The target is a tetratricopeptide repeat protein from Alteromonas.

Target sequence: MSTRKMVERALTIFTFILFISFVQGCSNKLEKGYIAYNSQQYDLSKRHWQPLAEKNDPAAQYLIAKLWEHGVGSTPRDLEKAMDLYYLSANNGYLPAMTALARLQIQFNEEESAFSWLRYAARWDYEMAKTMLKQYGRPIPTADFKAHYPPNTRLPADSGKQQTQQLGNKQNSH

Starting nanobody, numbered sequentially along its chain: QVQLVETGGGLVQPGGSLRLSCTASGFTSSISLMTWYRQAPGKQRELVAVISSSIGYINYTDSVRGRFTISRDNTKNMVYLQMNSLKPEDTAVYYCNVGYTDSWGQGTQVTVSS

Structure prediction before any mutation:
């Protein structure tokens, strides 16, 4: 992976961490994972984020998905795992995950599903989603901050049940 | 051309059980994440349960946790919803879906009535 791509990833994650800390109240593990990531300690960053993702934290799910998408540290590149995690994150209303999922859906020729996610994100005035819609010649919907995300698909932020997250650690953390 | 077929619905008394089945076909790639939704009359469709074999993830909406169990046959792209201790509030049309698409089947009606 080129130095330019590493810098771009770090800058994106850094600005994102500031936003997450503001919205969710200071998650110590989220910030520690970002610090580790910026120090190129990718496996340590994953160890900090994984428990949050298992508790259905959408920002942590998004960050773990990026590790699977790009294959950093001991985490291999696995787009299926990345897309599943992006979907969980997007389904909980996390705007960056909606555009990340849409980008991969377009790559896999699932364009109409991708544009559906981009339209939802654009209704929340998310700039990346509007840029992507414009790039594909698609109408940009009017912002509507009362818009519901995909039809009543939100999962609880804290499931209280950790069946899959515990199994996922044993199955997916290798 | 994703095709989704839900079966197993019916009329049951409160406290009863049903097992829903879903067959998904027509995908251009392997899809590991599958979901169940439900829609009661006059309400928006809501997520009930999700399963992903690729990340080993299962989750439920709070109103069904402990009563419903989602499971999957990875070899056939089939997903199941075992519904126990059914309540009148569970009355709805139930739909399965793969998490990446806007394609929907006809659903299967579940009615819980004394």
């Amino acid at each position: 992976m080129s130095t330019r791509k590493m810098v771009e990833r770090a800058l994106t994650i850094f600005t994102f961490i500031l936003f997450i800390s503001f919205v969710q109240g200071c998650s110590n593990k989220l910030e520690k994972g970002y610090i580790a990531y910026n120090s190129q300690q990718y496996d340590l960053s994953k160890r900090h984020w994984q428990p949050l993702a298992e508790k259905n934290d959408p920002a942590a799910q998004y960050l773990i998905a990026k590790l699977w998408e790009h294959g950093v540290g001991s985490t291999p590149r696995d787009l299926e795992k990345a897309m599943d995690l992006y979907y969980l994150s997007a389904n909980n209303g996390y705007l960056p995950a909606m555009t990340a999922l849409a980008r991969l859906q377009i790559q896999f020729n699932e364009e109409e599903s991708a544009f559906s996610w981009l339209r939802y994100a654009a209704r929340w005035d998310y700039e990346m989603a509007k840029t992507m819609l414009k790039q594909y010649g698609r109408p940009i919907p009017t912002a509507d901050f009362k818009a519901h995300y995909p039809p009543n698909t939100r999962l609880p932020a804290d499931s209280g049940k950790q069946q899959t997250q515990q199994l996922g650690n044993k199955q997916n953390s290798h | 051309q994703v095709q989704l077929v839900e079966t197993g619905g019916g009329l049951v008394q409160p406290g009863g059980s049903l097992r829903l089945s879903c067959t998904a076909s027509g995908f251009t790639s392997s899809i590991s994440l599958m979901t169940w939704y439900r829609q009661a009359p006059g309400k928006q469709r809501e997520l009930v349960a999700v399963i992903s074999s690729s990340i080993g993830y299962i989750n439920y909406t709070d109103s069904v946790r402990g009563r419903f169990t989602i499971s999957r046959d990875n070899t056939k792209n089939m997903v199941y919803l075992q519904m126990n201790s059914l309540k009148p509030e569970d009355t709805a049309v139930y739909y399965c879906n793969v998490g990446y698409t806007d394609s929907w089947g006809q659903g299967t009606q579940v009615t819980v009535s004394s």

Every structure and binding outcome here comes from prediction, and none from measurement.

## Design 1: Position 54

Would S54->D be a step backward for this binder?

Result: Yes, predicted binding worsens. In CDR2, binder S54 rests against target E80 and hydrogen-bonds to target D84 and, through its backbone, K81. The variant has no reliable pose, probably because aspartate brings negative charge beside two acids. The starting design remains the current lead.

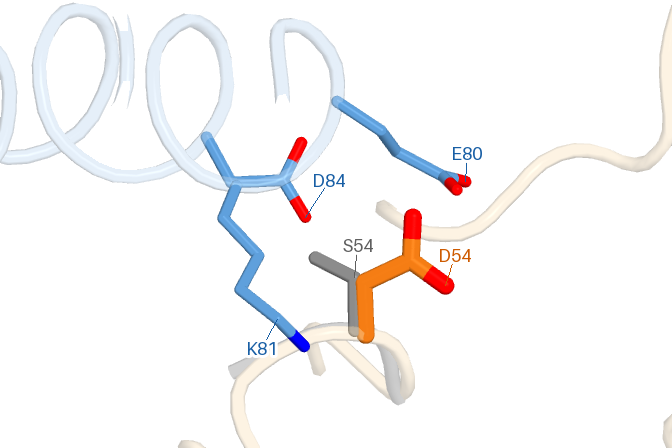
S54->D on the earlier pose, with the old side chain gray, the new one orange, and target E80, K81 and D84 blue. These views use one predicted model apiece and draw its polar contacts as dashes; the text counts only contacts that most of the models share.

## Design 2: Positions 31 and 57

Do I31->T and Y57->F improve complementarity with the target?

Result: Yes, predicted binding improves. In CDR1, binder I31 only grazes target E80, whereas T31, in a shifted pose, makes a backbone hydrogen bond to it and also bonds to target D84. Binder F57 keeps the tyrosine's packing against target L88, loses L155, and trades a hydrogen bond to N56 for packing. Either substitution could account for the gain, and both enter the current lead.

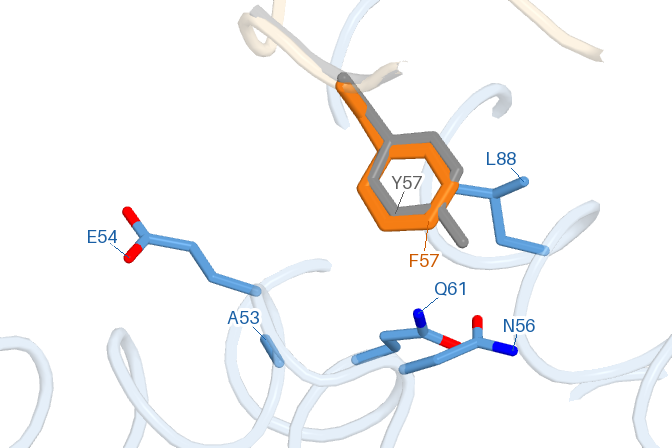
Y57->F on the new pose, near target N56, Q61 and L88.

## Design 3: Positions 52 and 59

Would swapping the current lead for a variant with S52->F and N59->T improve our hit?

Result: No, it is a large predicted setback. Binder S52 hydrogen-bonds to target D84, while binder N59 just brushes target N56. No dependable pose emerges for the variant. Phenylalanine adds bulk and cannot make the serine's bond, but this pair alone cannot tell us which substitution does the harm.

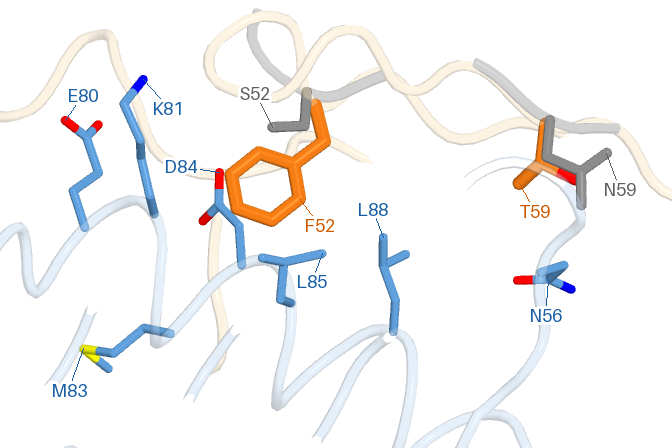
S52->F and N59->T on the earlier pose, with target N56, K81, D84 and L88.

## Design 4: Positions 52 and 101

Is binding preserved, improved or reduced following S52->F and T101->G?

Result: Greatly reduced, by prediction. Binder T101, in CDR3, has only faint contact with target E110 and S113. The variant cannot be placed with confidence, and S52->F is common to both recent setbacks, so suspicion falls on the loss of a small hydrogen-bonding partner for target D84.

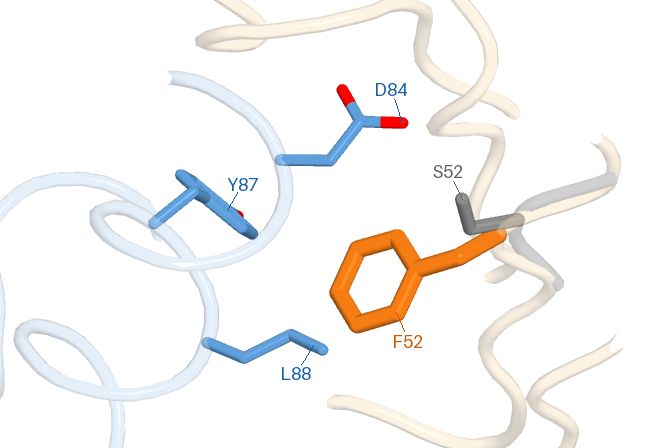
S52->F on the earlier pose, beside target D84, Y87 and L88.

## Design 5: Position 57

How does binding shift, if at all, with F57->L?

Result: Predicted binding shifts sharply downward. The ring of binder F57 lies against target N56 and L88, and leucine yields no convincing pose. Both side chains are hydrophobic, so the site seems to need the reach or flat face of an aromatic ring.

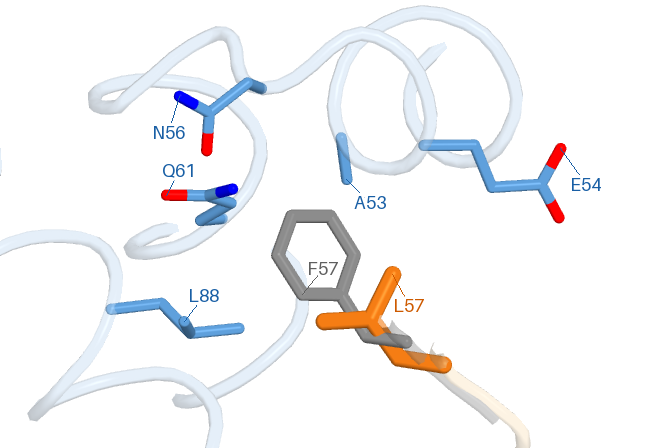
F57->L beside target E54, N56 and L88.

## Design 6: Position 59

Would N59->T alone be a step backward?

Result: Yes, modelled binding worsens greatly. No reliable pose remains, which the light contact between binder N59 and target N56 does not explain. This substitution could have caused the setback in design 3 by itself.

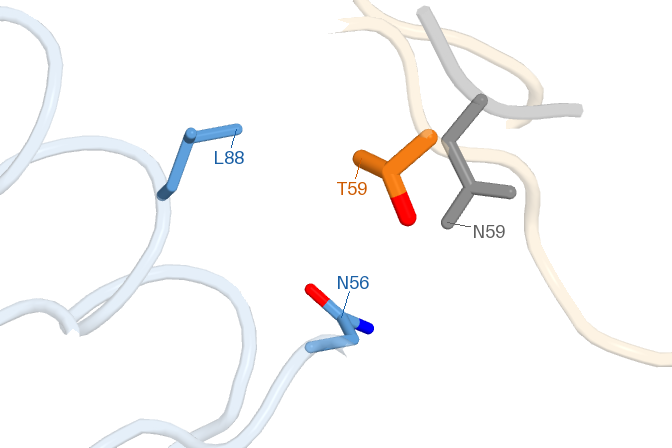
N59->T with target N56 and L88.

## Design 7: Position 55

Does I55->E improve complementarity at the interface?

Result: No, predicted binding is far worse. Binder I55 sits against target K81 and L85. Glutamate could in principle pair with that lysine, but the variant finds no settled pose. It probably sacrifices nonpolar packing while bringing negative charge near target D84.

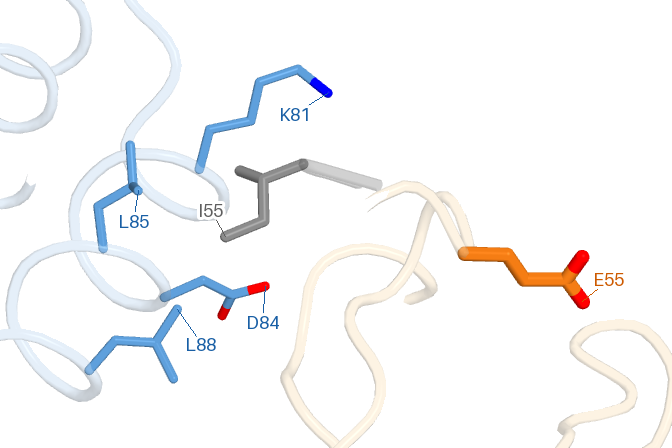
I55->E on the earlier pose, among target K81, D84, L85 and L88.

## Design 8: Position 29

Would trading the current lead for the S29->D variant give us a better hit?

Result: No, it is a predicted setback. Binder S29 skims target E110, and after the pose shifts, D29 skims target E80 instead. Both neighbors are acidic, so repulsion is plausible, though such faint contacts are thin evidence.

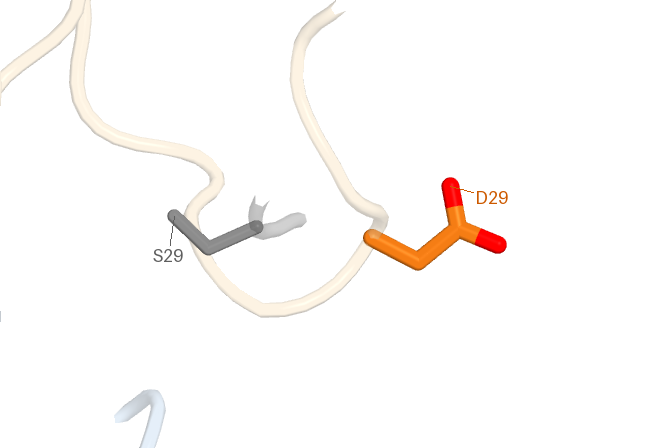
S29->D on the new pose, with no target residue close enough to draw.

## Design 9: Positions 31 and 33

Is binding preserved, improved or reduced after T31->H and L33->K?

Result: Predicted binding is much reduced. Binder T31 hydrogen-bonds to target E80 and D84, and binder L33 presses against target D84 and Y87. The variant has no trustworthy pose. Histidine may fit poorly in the threonine's space, or lysine may put charge where nonpolar packing is needed.

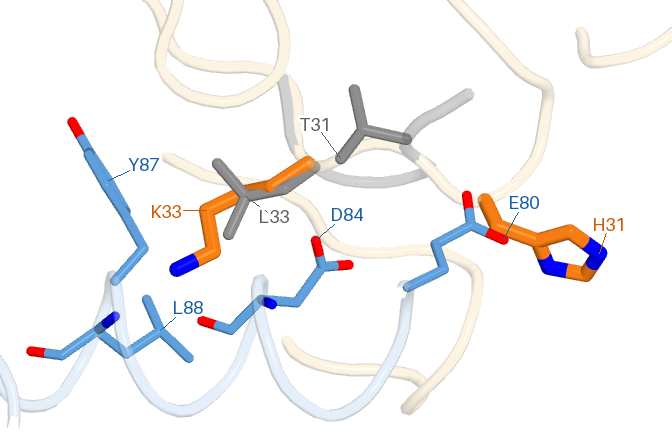
T31->H and L33->K on the earlier pose, with target E80, D84, Y87 and L88.

## Design 10: Position 32

Which way, if any, does binding move with S32->D?

Result: It moves steeply downward in the prediction. Binder S32 hydrogen-bonds to target D84 and, through its backbone, to target E80. Aspartate replaces a hydroxyl donor with a negative charge, and no clear pose survives. As at binder position 54, repulsion from these acids is the likely cause.

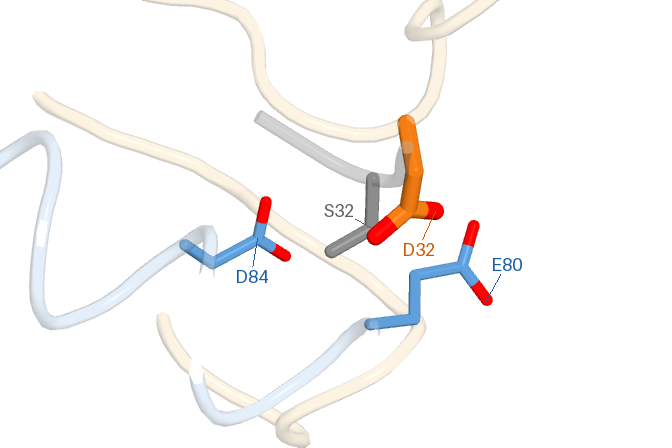
S32->D next to target E80 and D84.

## Design 11: Positions 58 and 101

Would I58->T with T101->S be a step backward?

Result: No, the prediction is more like standing still. Neither residue at binder position 58 touches the target consistently, and binder S101 only grazes target S113. As the pose shifts, target E80 loses its backbone bond from binder T31 but gains packing from binder S32. These peripheral substitutions appear tolerated, but the current lead stays as it is.

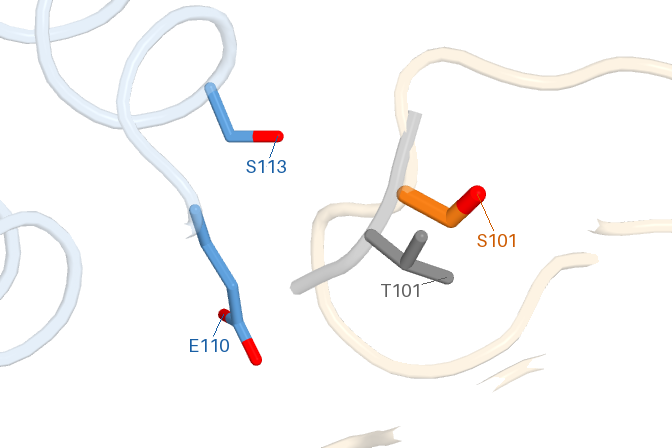
T101->S near target E110 and S113.

## Design 12: Positions 52 and 55

Do S52->R and I55->L make the interface more complementary?

Result: No, computed binding is far worse. The substitutions alter binder S52, which bonds to target D84, and binder I55, which fits against target K81 and L85. No reliable pose results. Arginine suits an acid in charge but may be too long here, and leucine's different branching could also contribute.

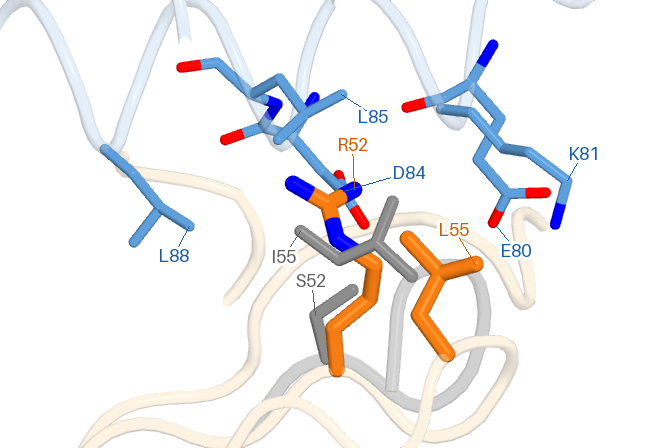
S52->R and I55->L on the earlier pose, with target E80, K81, D84 and L85.

## Design 13: Positions 101 and 102

Would replacing the current lead with a variant carrying T101->G and D102->S improve our hit?

Result: Yes, it is a predicted improvement. Binder D102 lies near the like charge of target E110, whereas the new G101 and S102 merely brush target S113. The pose adjusts: binder T31 and S32 lose their backbone bonds to target E80, while binder S32 gains packing with target E80, and binder Y100 with target D84.

Relief of repulsion is a reasonable explanation, though glycine's flexibility may also help. Both substitutions join the current lead, and the tolerance of G101 here further implicates S52->F in design 4.

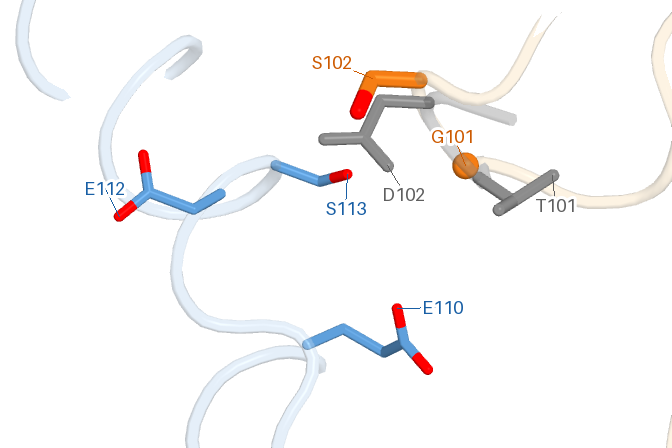
T101->G and D102->S near target E110, E112 and S113.

## Design 14: Positions 33 and 101

Is binding preserved, improved or reduced following L33->F and G101->A?

Result: Heavily reduced, in the model. Binder L33 lies against target D84 and Y87, while binder G101 scarcely reaches target S113. The variant has no dependable pose. The larger ring may crowd the target helix, or alanine may restrict CDR3, and we cannot separate the two.

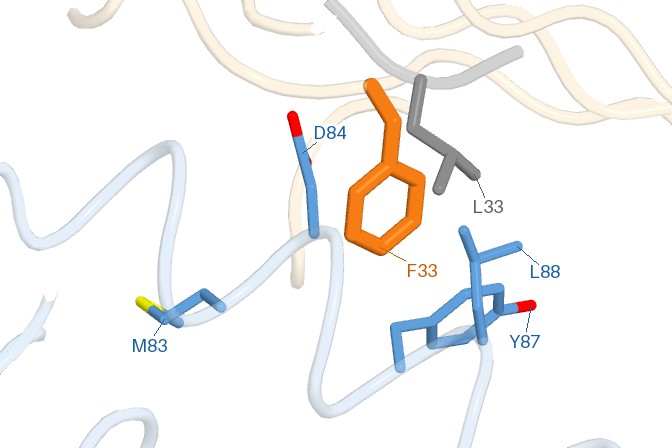
L33->F beside target M83, D84, Y87 and L88.

## Design 15: Positions 58 and 59

How does binding shift, if at all, with I58->Y and N59->I?

Result: Expected binding shifts far downward. Binder Y58 finds no lasting contact, and binder I59 settles against target N56. In the altered pose, binder F57 leaves target L88 for E54, and the binder's framework Y37 exchanges its hydrogen bond to target Y87 for packing with N91. The new contacts apparently fail to make up for those lost.

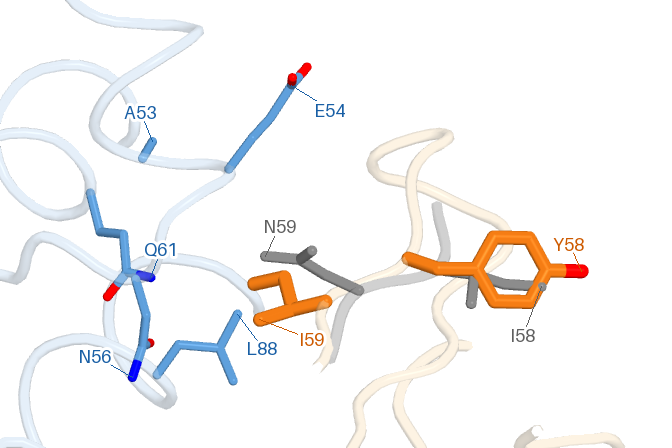
I58->Y and N59->I on the new pose, near target E54, N56 and L88.

## Design 16: Position 100

Would Y100->F be a step backward for this binder?

Result: No, it is a predicted step forward. Binder Y100, in CDR3, lies against target M83, D84 and Y87 and hydrogen-bonds to D84. Lacking the hydroxyl, F100 sits instead against target Y87, L88 and N91. In the shifted pose, binder S30 meets target F108, and binder T31 bonds to target D84 and contacts Y87, although binder Y37 loses its bond to that tyrosine.

Removing the hydroxyl may free the ring to occupy a less polar patch, leaving target D84 to smaller polar side chains. F100 becomes part of the current lead.

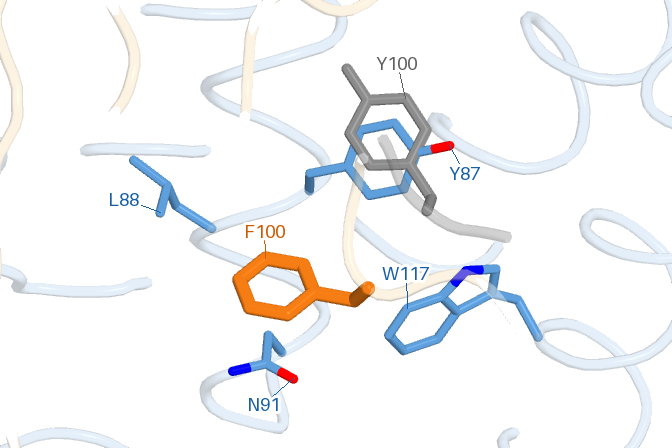
Y100->F on the new pose, with target Y87, L88, N91 and W117.

## Design 17: Position 33

Does L33->K on its own improve complementarity with the target?

Result: No, predicted binding worsens greatly. Binder L33 now rests against target D84 and L88, and lysine leaves no credible pose. A nearby acid does not guarantee a useful salt bridge, and burying the charge probably costs more than it returns.

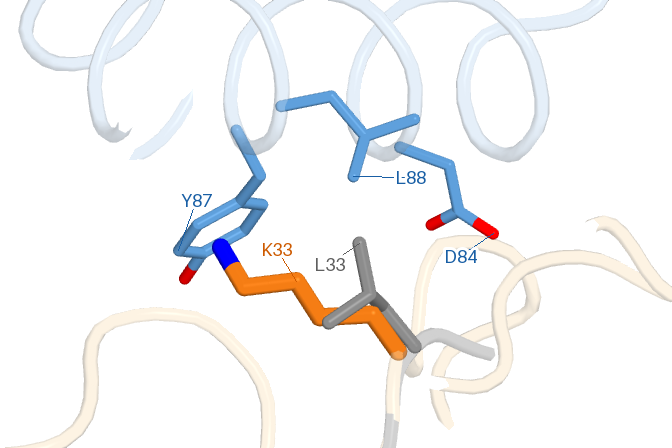
L33->K on the earlier pose, beside target D84, Y87 and L88.

## Design 18: Positions 54 and 59

Would swapping the current lead for a variant with S54->A and N59->T improve our hit?

Result: No, it is a large computed setback. The pose shifts, and binder A54 still touches target E80 but lacks the serine's bonds to target K81 and D84. In the current lead, binder N59 contacts target L155 and hydrogen-bonds to the backbone of target P156, whereas T59 holds no steady contact. Both losses may matter, although N59->T is already harmful alone in design 6.

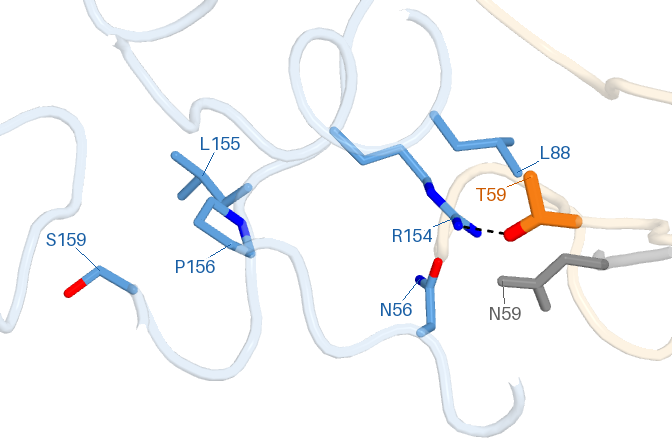
N59->T near target N56, L155 and P156.

## What this target wants

The best design overall is design 16, which carries I31->T, Y57->F, Y100->F, T101->G and D102->S. It is predicted to bind far better than the starting nanobody, with a confidently modelled interface.

Final sequence: QVQLVETGGGLVQPGGSLRLSCTASGFTSSTSLMTWYRQAPGKQRELVAVISSSIGFINYTDSVRGRFTISRDNTKNMVYLQMNSLKPEDTAVYYCNVGFGSSWGQGTQVTVSS

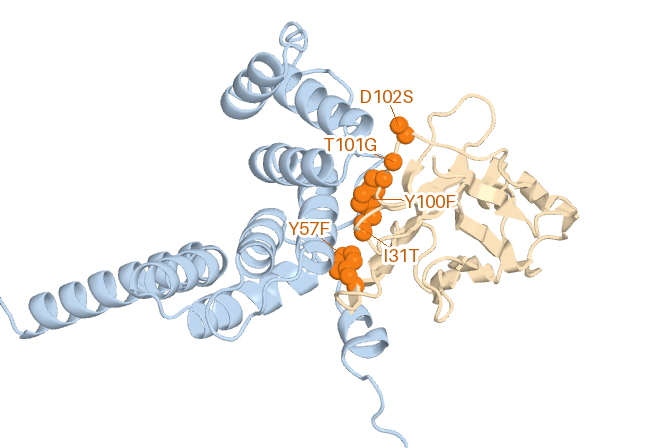
The final complex, with the target pale blue, the binder pale orange and the side chains that differ from the start as orange spheres.

The predictions favor small hydroxyl side chains around target D84, supplied by binder T31, S32, S52 and S54. Beside them, they favor nonpolar packing along the same target helix: binder L33 against target D84 and L88, binder I55 against target K81 and L85, and phenylalanines at binder positions 57 and 100, both reaching target L88. Asparagine is preferred at binder position 59, which joins the binder's framework L47 in holding the target loop from N152 to P156. Binder positions 101 and 102 do best as a small, neutral pair.

The predictions argue against acids at binder positions 29, 32, 54 and 55, lysine at 33, leucine at 57 and threonine at 59. Bulky residues at binder positions 31, 33 and 52 also look unfavorable, though that evidence comes only from paired substitutions. Against this acidic site, the models favor neutral hydrogen-bond donors and well-fitted nonpolar side chains over the added charges tried here, whether negative or positive.